A site built largely from glycine and alanine offers a binder few side chains to grip. On this rhodanese domain-containing protein from Thoracicalcarea, such residues lie along a helix and nearby loops, mixed with aliphatic, polar and charged groups, so a binder must cover nonpolar surface while accommodating groups that are costly to strip of water.

Target sequence: MHSLQAADFAAVKEAVDTGSATIVDVRNPGELQEEGKIPKAINLPLPELKQAMELSAEEFQQKYGCARPGQTEPLILHCKGGIRAAKAAGQLTESGYSNLKVYQGSFADWVSNGGPVEK

Starting nanobody (VHH): QVQLVESGGGLVQAGASLRLSCAASGSISNNPASFMGWYRQAPGKQRELVAAIFTEIGRPNYADSVKGRFTISRDRAKNMVYLQMNSLKPEDTAVYYCNFLNFLTGGFEESWGQGTQVTVSS

Folding the sequences together gives this model.
Amino acid sequence: MHSLQAADFAAVKEAVDTGSATIVDVRNPGELQEEGKIPKAINLPLPELKQAMELSAEEFQQKYGCARPGQTEPLILHCKGGIRAAKAAGQLTESGYSNLKVYQGSFADWVSNGGPVEK
Amino acid sequence: QVQLVESGGGLVQAGASLRLSCAASGSISNNPASFMGWYRQAPGKQRELVAAIFTEIGRPNYADSVKGRFTISRDRAKNMVYLQMNSLKPEDTAVYYCNFLNFLTGGFEESWGQGTQVTVSS
Repeated sequence: MHSLQAADFAAVKEAVDTGSATIVDVRNPGELQEEGKIPKAINLPLPELKQAMELSAEEFQQKYGCARPGQTEPLILHCKGGIRAAKAAGQLTESGYSNLKVYQGSFADWVSNGGPVEK
Repeated sequence: QVQLVESGGGLVQAGASLRLSCAASGSISNNPASFMGWYRQAPGKQRELVAAIFTEIGRPNYADSVKGRFTISRDRAKNMVYLQMNSLKPEDTAVYYCNFLNFLTGGFEESWGQGTQVTVSS
């Protein structure tokens, strides 16, 4: 099992531009609607994340509009300021995820660095 | 396992200041995702983040409701985290819990303190 790593703005920008990792936004959906999202990010809110990992593949697709990420797929986790993303990393590690990075500055850092925002 | 002990709570009037302390005992990793911080829970409400600091880089995070009034800091030598709470309001009344998420090789641990009561009277 690999040590949990950090991602910075450049790594997330690369993921947006090339698809090098799946960006997972653990904010509540209202935050995305009000503030926008990082392009291509999927939204898996932290309060329901453990339950989401227990769903069938069909249930997950139906609820979240995307396939559940594979356990070895490179994931970058973020929230508003990084703390919820760190908690999500703990939960995903328990669910068998082995290729995780936390964007510590998260959406606040993305906006501060002028990253494109989708609404 | 890391044990957390909070102190510094109490009953104060609106506009006053308090300083909470959290002492951590045990091994602390340098993993960039590890953090120490404070959550609070008011009667009838869910526990919510107040402030936290990533332990490796020292990056603070604040809830919007406390930004500008509360300051989180850390003493690395003493394994302490502090929450300076200025301009306290009655809506800050809650039990305040120290929280530590400590990422270790091959896993993580999450620790919670027993809580310290902060009561702000009008």

All structures and binding outcomes here were computed by a predictive model, and none was measured experimentally. Each variant was made from the incumbent, the best design up to that point. Mutations always refer to the binder, and numbering is sequential along each chain rather than by an antibody scheme.

## Variant 1: F54Q

Predicted affinity fell steeply with F54Q. In CDR2, Phe54 had rested against the target's Gly82, Ile83 and Gln104, and with glutamine the binder could not be placed reliably. A flat ring probably covers the exposed backbone at a glycine better than a flexible amide does.

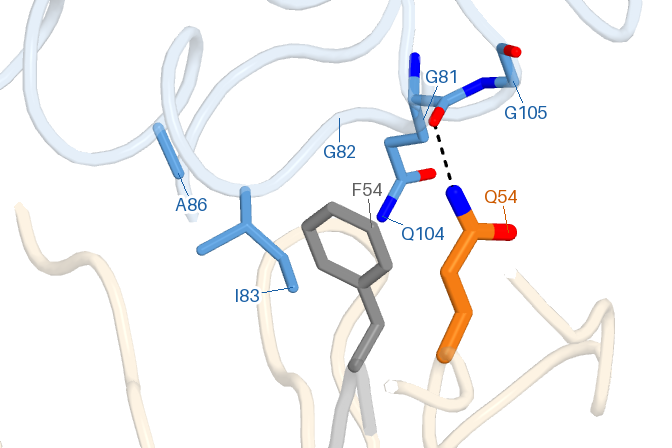
F54Q near target Gly82, Ile83 and Gln104, with the old side chain in gray, the new one in orange and target residues in blue. In every panel, a dashed line is a polar contact in that particular model; the description keeps to bonds found in a majority of the models.

## Variant 2: F35I/G106R

F35I/G106R ranked worse than the starting design. In CDR1, Ile35 kept the phenylalanine's contacts with target Ile83 and Ala86 but lost Lys87, while Arg106 in CDR3 found no stable partner. Isoleucine's shorter reach is a plausible cause, although neither mutation was tested alone.

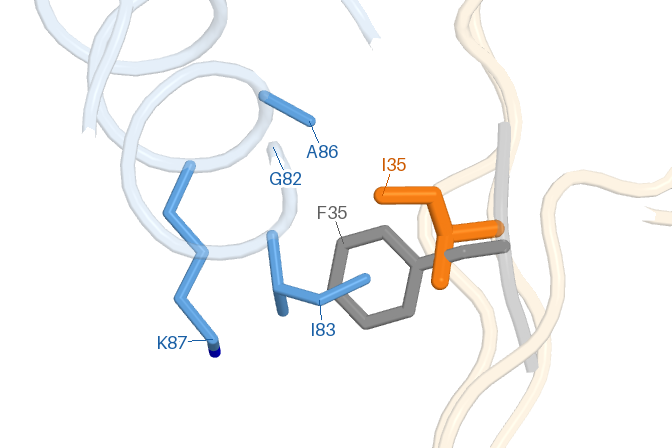
F35I beside target Ile83, Ala86 and Lys87.

## Variant 3: G106F/E110Q

G106F/E110Q was predicted to diminish binding sharply. Binder Gly106 had only grazed target Met1, whereas binder Glu110 had formed a salt bridge with target Lys87. No dependable complex emerged, perhaps because the charge pair was lost or because the loop could not accept a bulky ring.

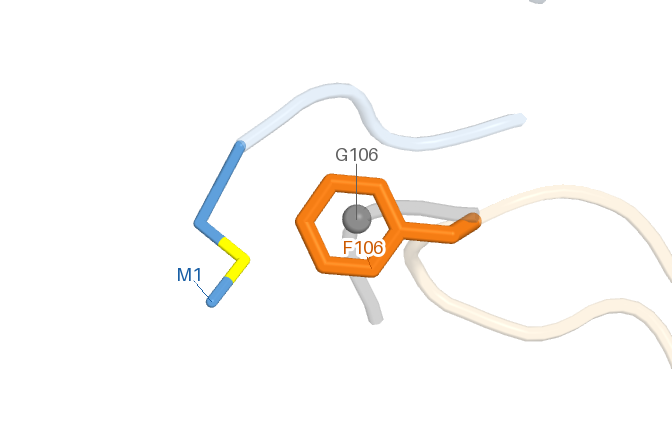
G106F with target Met1.

## Variant 4: F35S/L101W

F35S/L101W scored far below the incumbent. The binder's Phe35 and Leu101 had both lain against target Ala86 and Lys87, and their replacement left the binding mode uncertain. Serine may have opened a gap, or tryptophan may have crowded the helix.

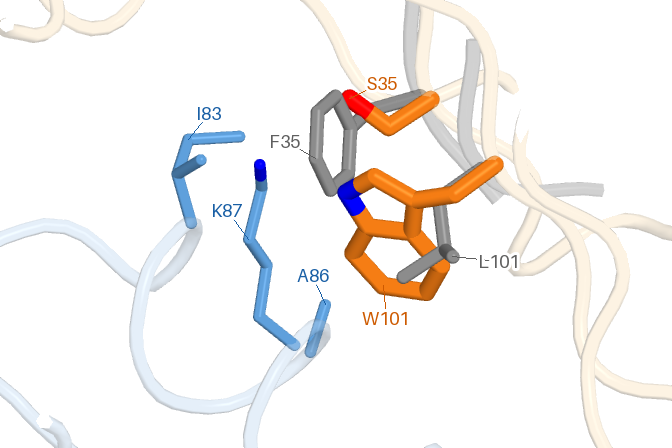
F35S/L101W laid onto the earlier design's pose, with target Ile83, Ala86 and Lys87.

## Variant 5: I57T/F103M

Predicted affinity rose with I57T/F103M, which became the incumbent. Binder Ile57 had only brushed target Gln104, and threonine formed a hydrogen bond to it. Binder Phe103 had covered target Leu4, Ala86, Ala89 and Gly90, of which methionine kept only Gly90.

Other contacts shifted too: the binder's Ala33 and Phe54 reached target Ala86, its Leu101 lost that residue, and its Asn31 lost a hydrogen bond to the target's Leu4 backbone. The new polar contact may have outweighed the losses, but the two mutations were not separated.

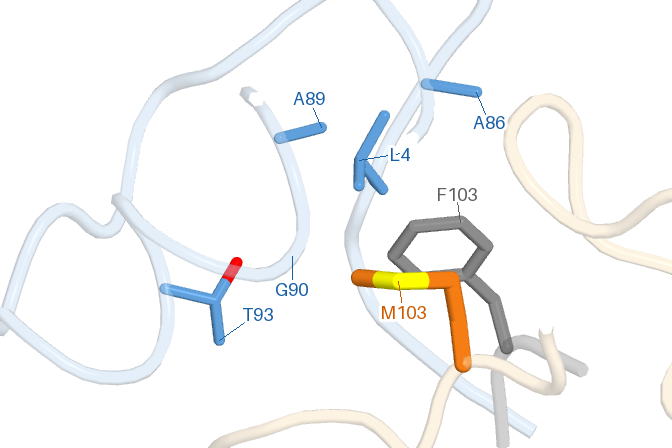
F103M among target Leu4, Ala86, Ala89 and Gly90.

## Variant 6: L101F

L101F was predicted to boost binding greatly and was carried forward. In the incumbent, leucine had leaned only on target Lys87. Phenylalanine spanned both Ala86 and Lys87, and binder Met103 gained target Ala89. The ring probably filled the space above the small alanine while lying along the lysine's hydrocarbon stem.

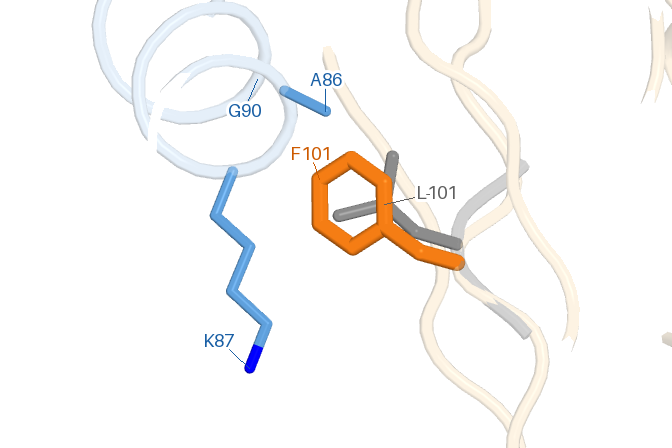
L101F beside target Ala86, Lys87 and Gly90.

## Variant 7: T105R/F108W

T105R/F108W ranked about level with the incumbent and was not kept. Binder position 105 made no lasting contact before or after. Trp108 retained the phenylalanine's packing against target Gly90 and Glu94, lost Gln91 and added a hydrogen bond to Glu94, apparently an even trade.

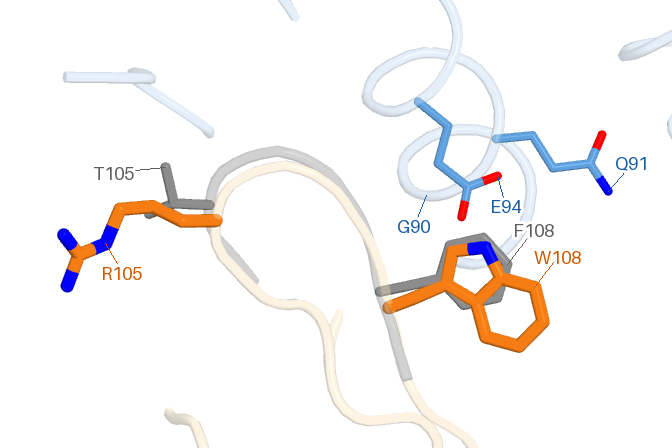
T105R/F108W with target Gly90, Gln91 and Glu94.

## Variant 8: F54L

With F54L, predicted affinity decreased sharply. Leucine held on to target Ile83 and Gln104 but gave up Gly82 and Ala86, and the binder's Thr57 and Arg59 both lost hold of target Gln104. Hydrophobicity alone seemed insufficient here, and the ring may also have helped seat its CDR2 neighbors.

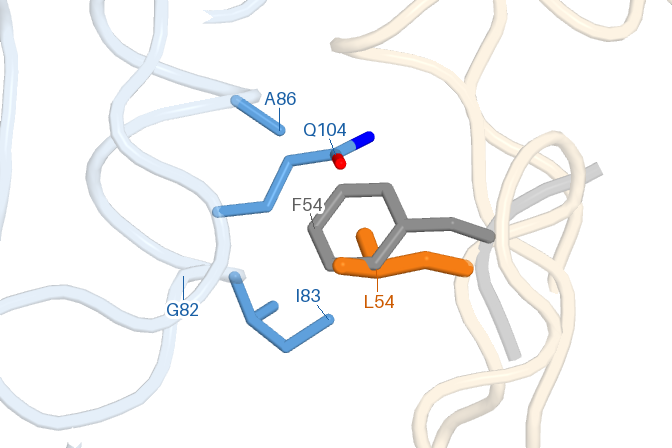
F54L among target Gly82, Ile83, Ala86 and Gln104.

## Variant 9: F108W

On its own, F108W left predicted affinity essentially unchanged, and the incumbent stayed. The indole again exchanged contact with target Gln91 for a hydrogen bond to Glu94. Such a bond may add little where water competes for the carboxylate.

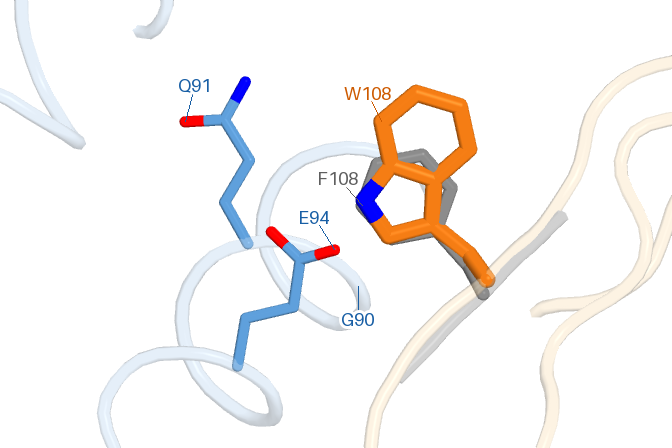
F108W beside target Gly90, Gln91 and Glu94.

## Variant 10: F54N

F54N ranked far worse than the incumbent. Without the ring that had covered target Gly82, Ile83, Ala86 and Gln104, the binder had no convincing placement. As with glutamine, an amide appeared to be a poor substitute for a broad nonpolar face.

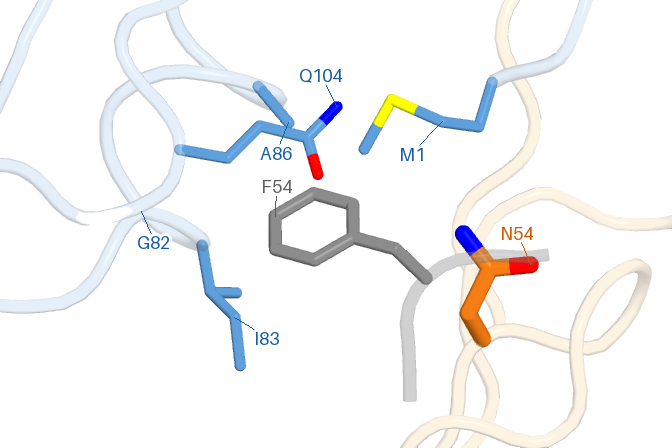
F54N with target Gly82, Ile83, Ala86 and Gln104.

## Variant 11: L104K/G106N

Predicted affinity held roughly steady with L104K/G106N, which was not retained. Binder Leu104 had no regular partner, and lysine merely skimmed target Thr93. Asparagine, like the glycine before it, lay at the fringe of target Thr93 and Glu94. Both positions probably remained mostly in solvent.

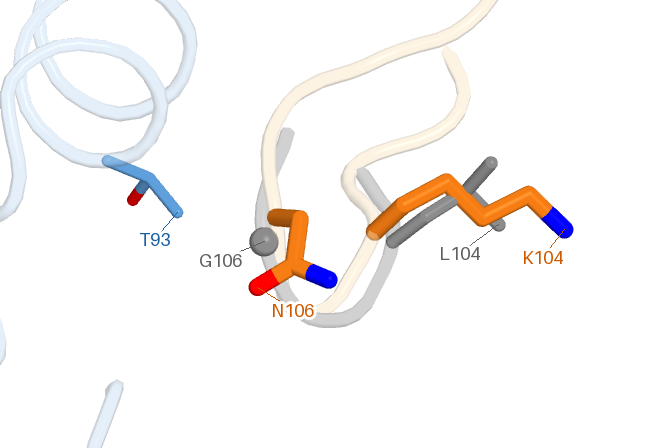
L104K/G106N near target Thr93.

## Variant 12: F54S/R59N

Predicted affinity fell heavily with F54S/R59N. Besides removing the Phe54 ring, this variant replaced an arginine that had contacted target Gln104 and Gly105 and formed a salt bridge with Asp109. No reliable complex was obtained. The earlier single mutations suggest that losing the ring could have been enough, so the arginine's share is unknown.

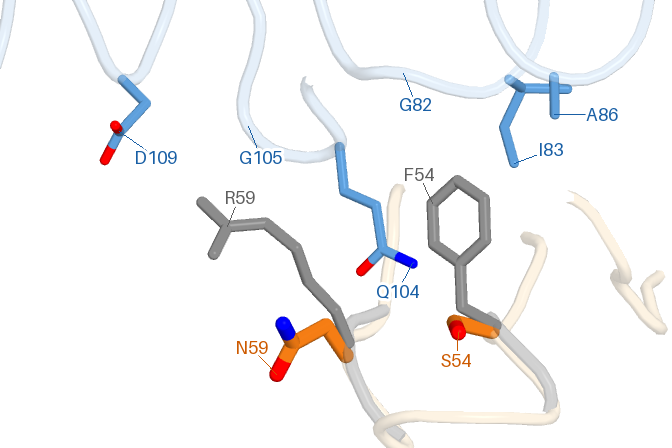
F54S/R59N laid onto the earlier design's pose, with target Gly82, Ile83, Gln104, Gly105 and Asp109.

## Variant 13: N31G/T57I

N31G/T57I scored below the incumbent. Glycine gave up a marginal contact with target Leu4. Isoleucine still touched target Gln104 but lacked the hydrogen bond, and binder Phe54 lost target Ala86. This fits a useful role for the Thr57 hydroxyl, though added flexibility in CDR1 could also have contributed.

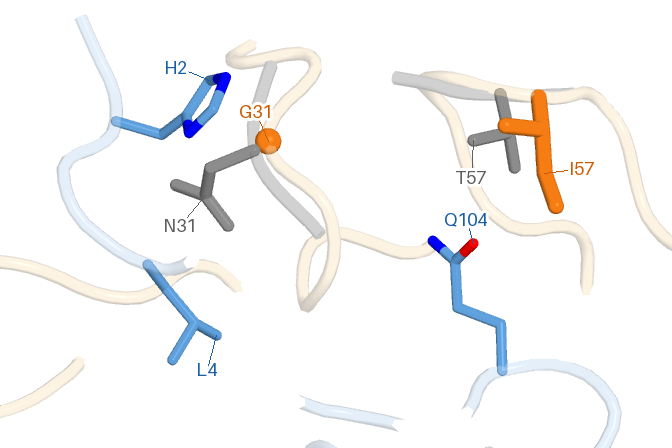
N31G/T57I with target His2, Leu4 and Gln104.

## Variant 14: F54L/F101K

F54L/F101K was predicted to diminish binding severely. Two rings that had met the target around Ala86 were gone, and the binder's position was unresolved. F54L had been very costly alone, so any further penalty from placing a lysine near target Lys87 could not be distinguished.

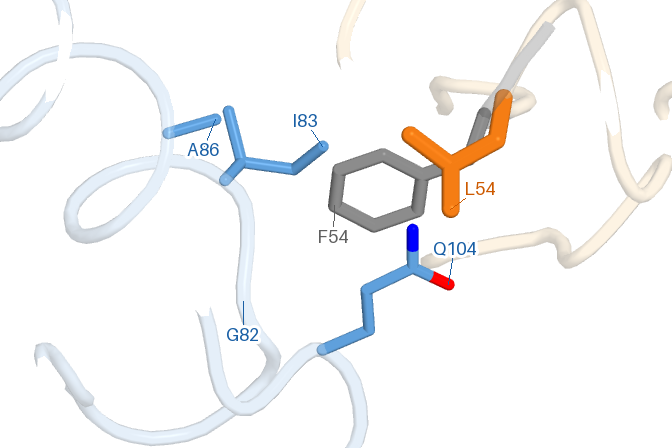
F54L laid onto the earlier design's pose, with target Gly82, Ile83, Ala86 and Gln104.

## Variant 15: F101Q/G106N

F101Q/G106N ranked far worse than the incumbent. Where binder Phe101 had covered target Ala86 and Lys87, glutamine scarcely reached Ala86, and the binder shifted on the target. Binder Asn106 only skirted target Glu94. Since G106N had been tolerated in variant 11, the lost ring was the likelier cause.

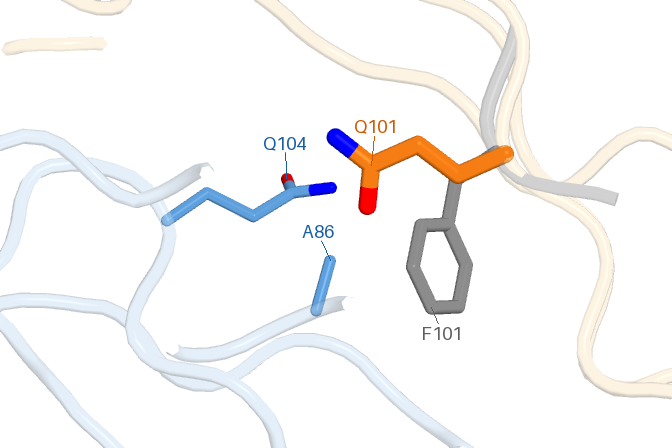
F101Q with the old binder laid onto the new pose, showing target Ala86 and Gln104.

## Variant 16: G106D

G106D scored about the same as the incumbent and was set aside. Aspartate, like glycine, made only glancing contact with target Thr93 and Glu94. Its charge was presumably too well solvated to be repelled much by the glutamate.

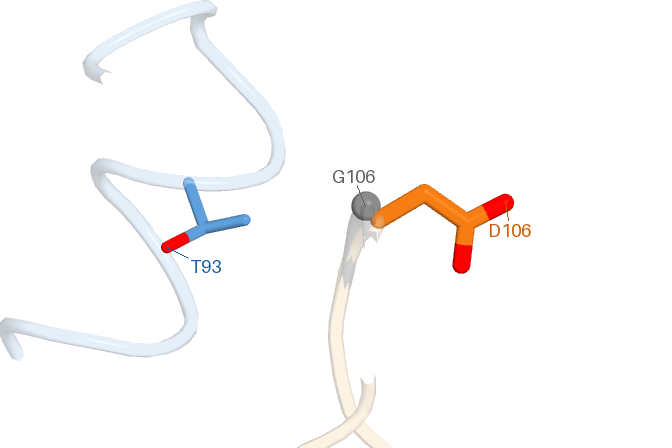
G106D near target Thr93.

## Variant 17: A52N/F101I

Predicted affinity decreased greatly with A52N/F101I. Binder Ala52 had sat against target Ile83, and binder Phe101 against target Ala86 and Lys87, but the variant gave no trustworthy arrangement. Asparagine may have crowded a nonpolar contact, or the branched isoleucine may have fallen short of the helix.

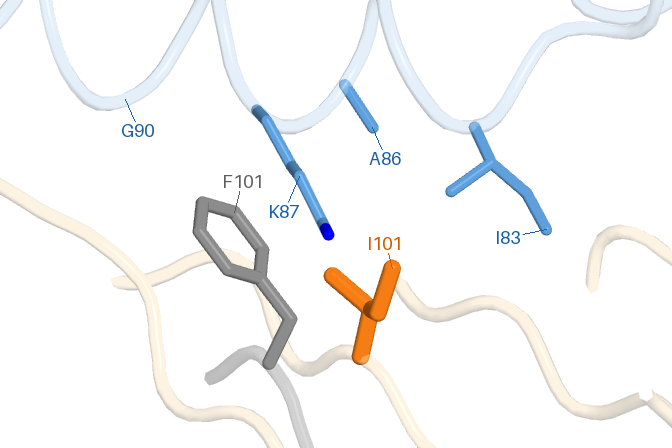
F101I with target Ile83, Ala86, Lys87 and Gly90.

## Variant 18: S34D/F108W

Predicted affinity increased with S34D/F108W, which became the incumbent. Trp108 again hydrogen-bonded to target Glu94, and binder Glu56 gained a hydrogen bond to target Gln104. Because F108W alone had been neutral, the gain points to S34D, by itself or together with the tryptophan. Neither serine nor aspartate at that position contacted the target steadily, so direct contacts do not explain the effect.

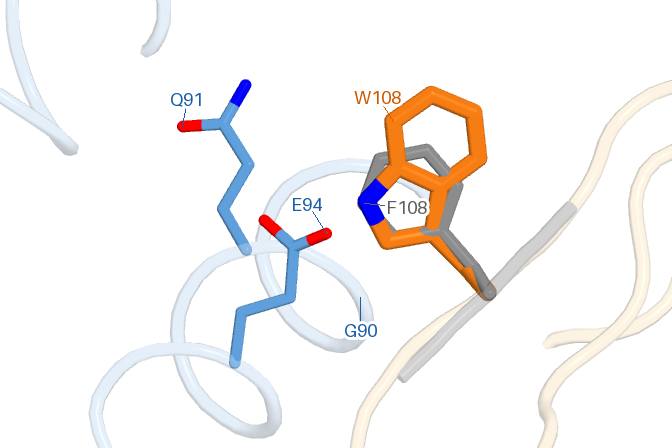
F108W with target Gly90, Gln91 and Glu94.

## The resulting design

The best design carried S34D/I57T/L101F/F103M/F108W. It ranked far better than the starting nanobody, and its interface was predicted with confidence.

Final sequence: QVQLVESGGGLVQAGASLRLSCAASGSISNNPADFMGWYRQAPGKQRELVAAIFTETGRPNYADSVKGRFTISRDRAKNMVYLQMNSLKPEDTAVYYCNFFNMLTGGWEESWGQGTQVTVSS

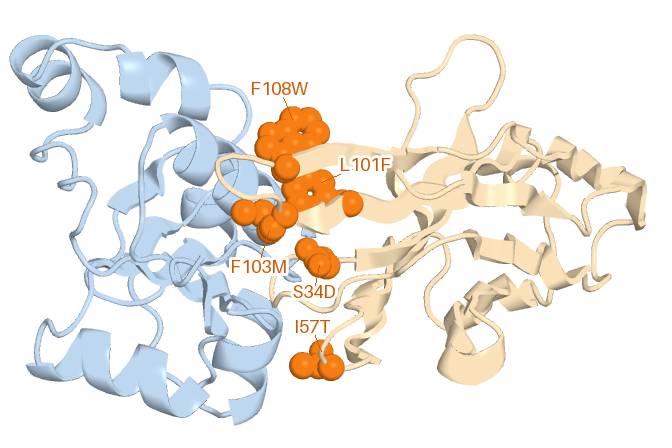
The whole final complex, with the target in pale blue, the binder in pale orange and side chains that differ from the start as orange spheres.

## What this target wants from a binder

The predictions favor aromatic rings over the target's stretch from Gly82 to Lys87. The evidence was clearest for binder Phe54, where even leucine failed, and Phe101, which far outranked leucine. Phe35 probably belongs with them, although it was only changed in pairs. The binder's Leu49 and Ala52 completed the cover of target Ile83, and its Met103 lay across target Leu4, Ala89, Gly90 and Thr93.

Around that core, the predictions favor hydrogen-bond partners for target Gln104, supplied by the binder's Thr57, Glu56 and Pro32 backbone. Binder Tyr39 and Asn61 bonded to target Lys87 and the Gly81 backbone, respectively, but were never varied. Asp34 and Trp108 are best kept together in the binder.

The changes to avoid are smaller or polar residues at binder positions 54 and 101, and probably 35. Polar or charged substitutions at binder positions 104 to 106 offered no predicted gain, and combining a ring at 106 with loss of the charge at 110 was strongly disfavored.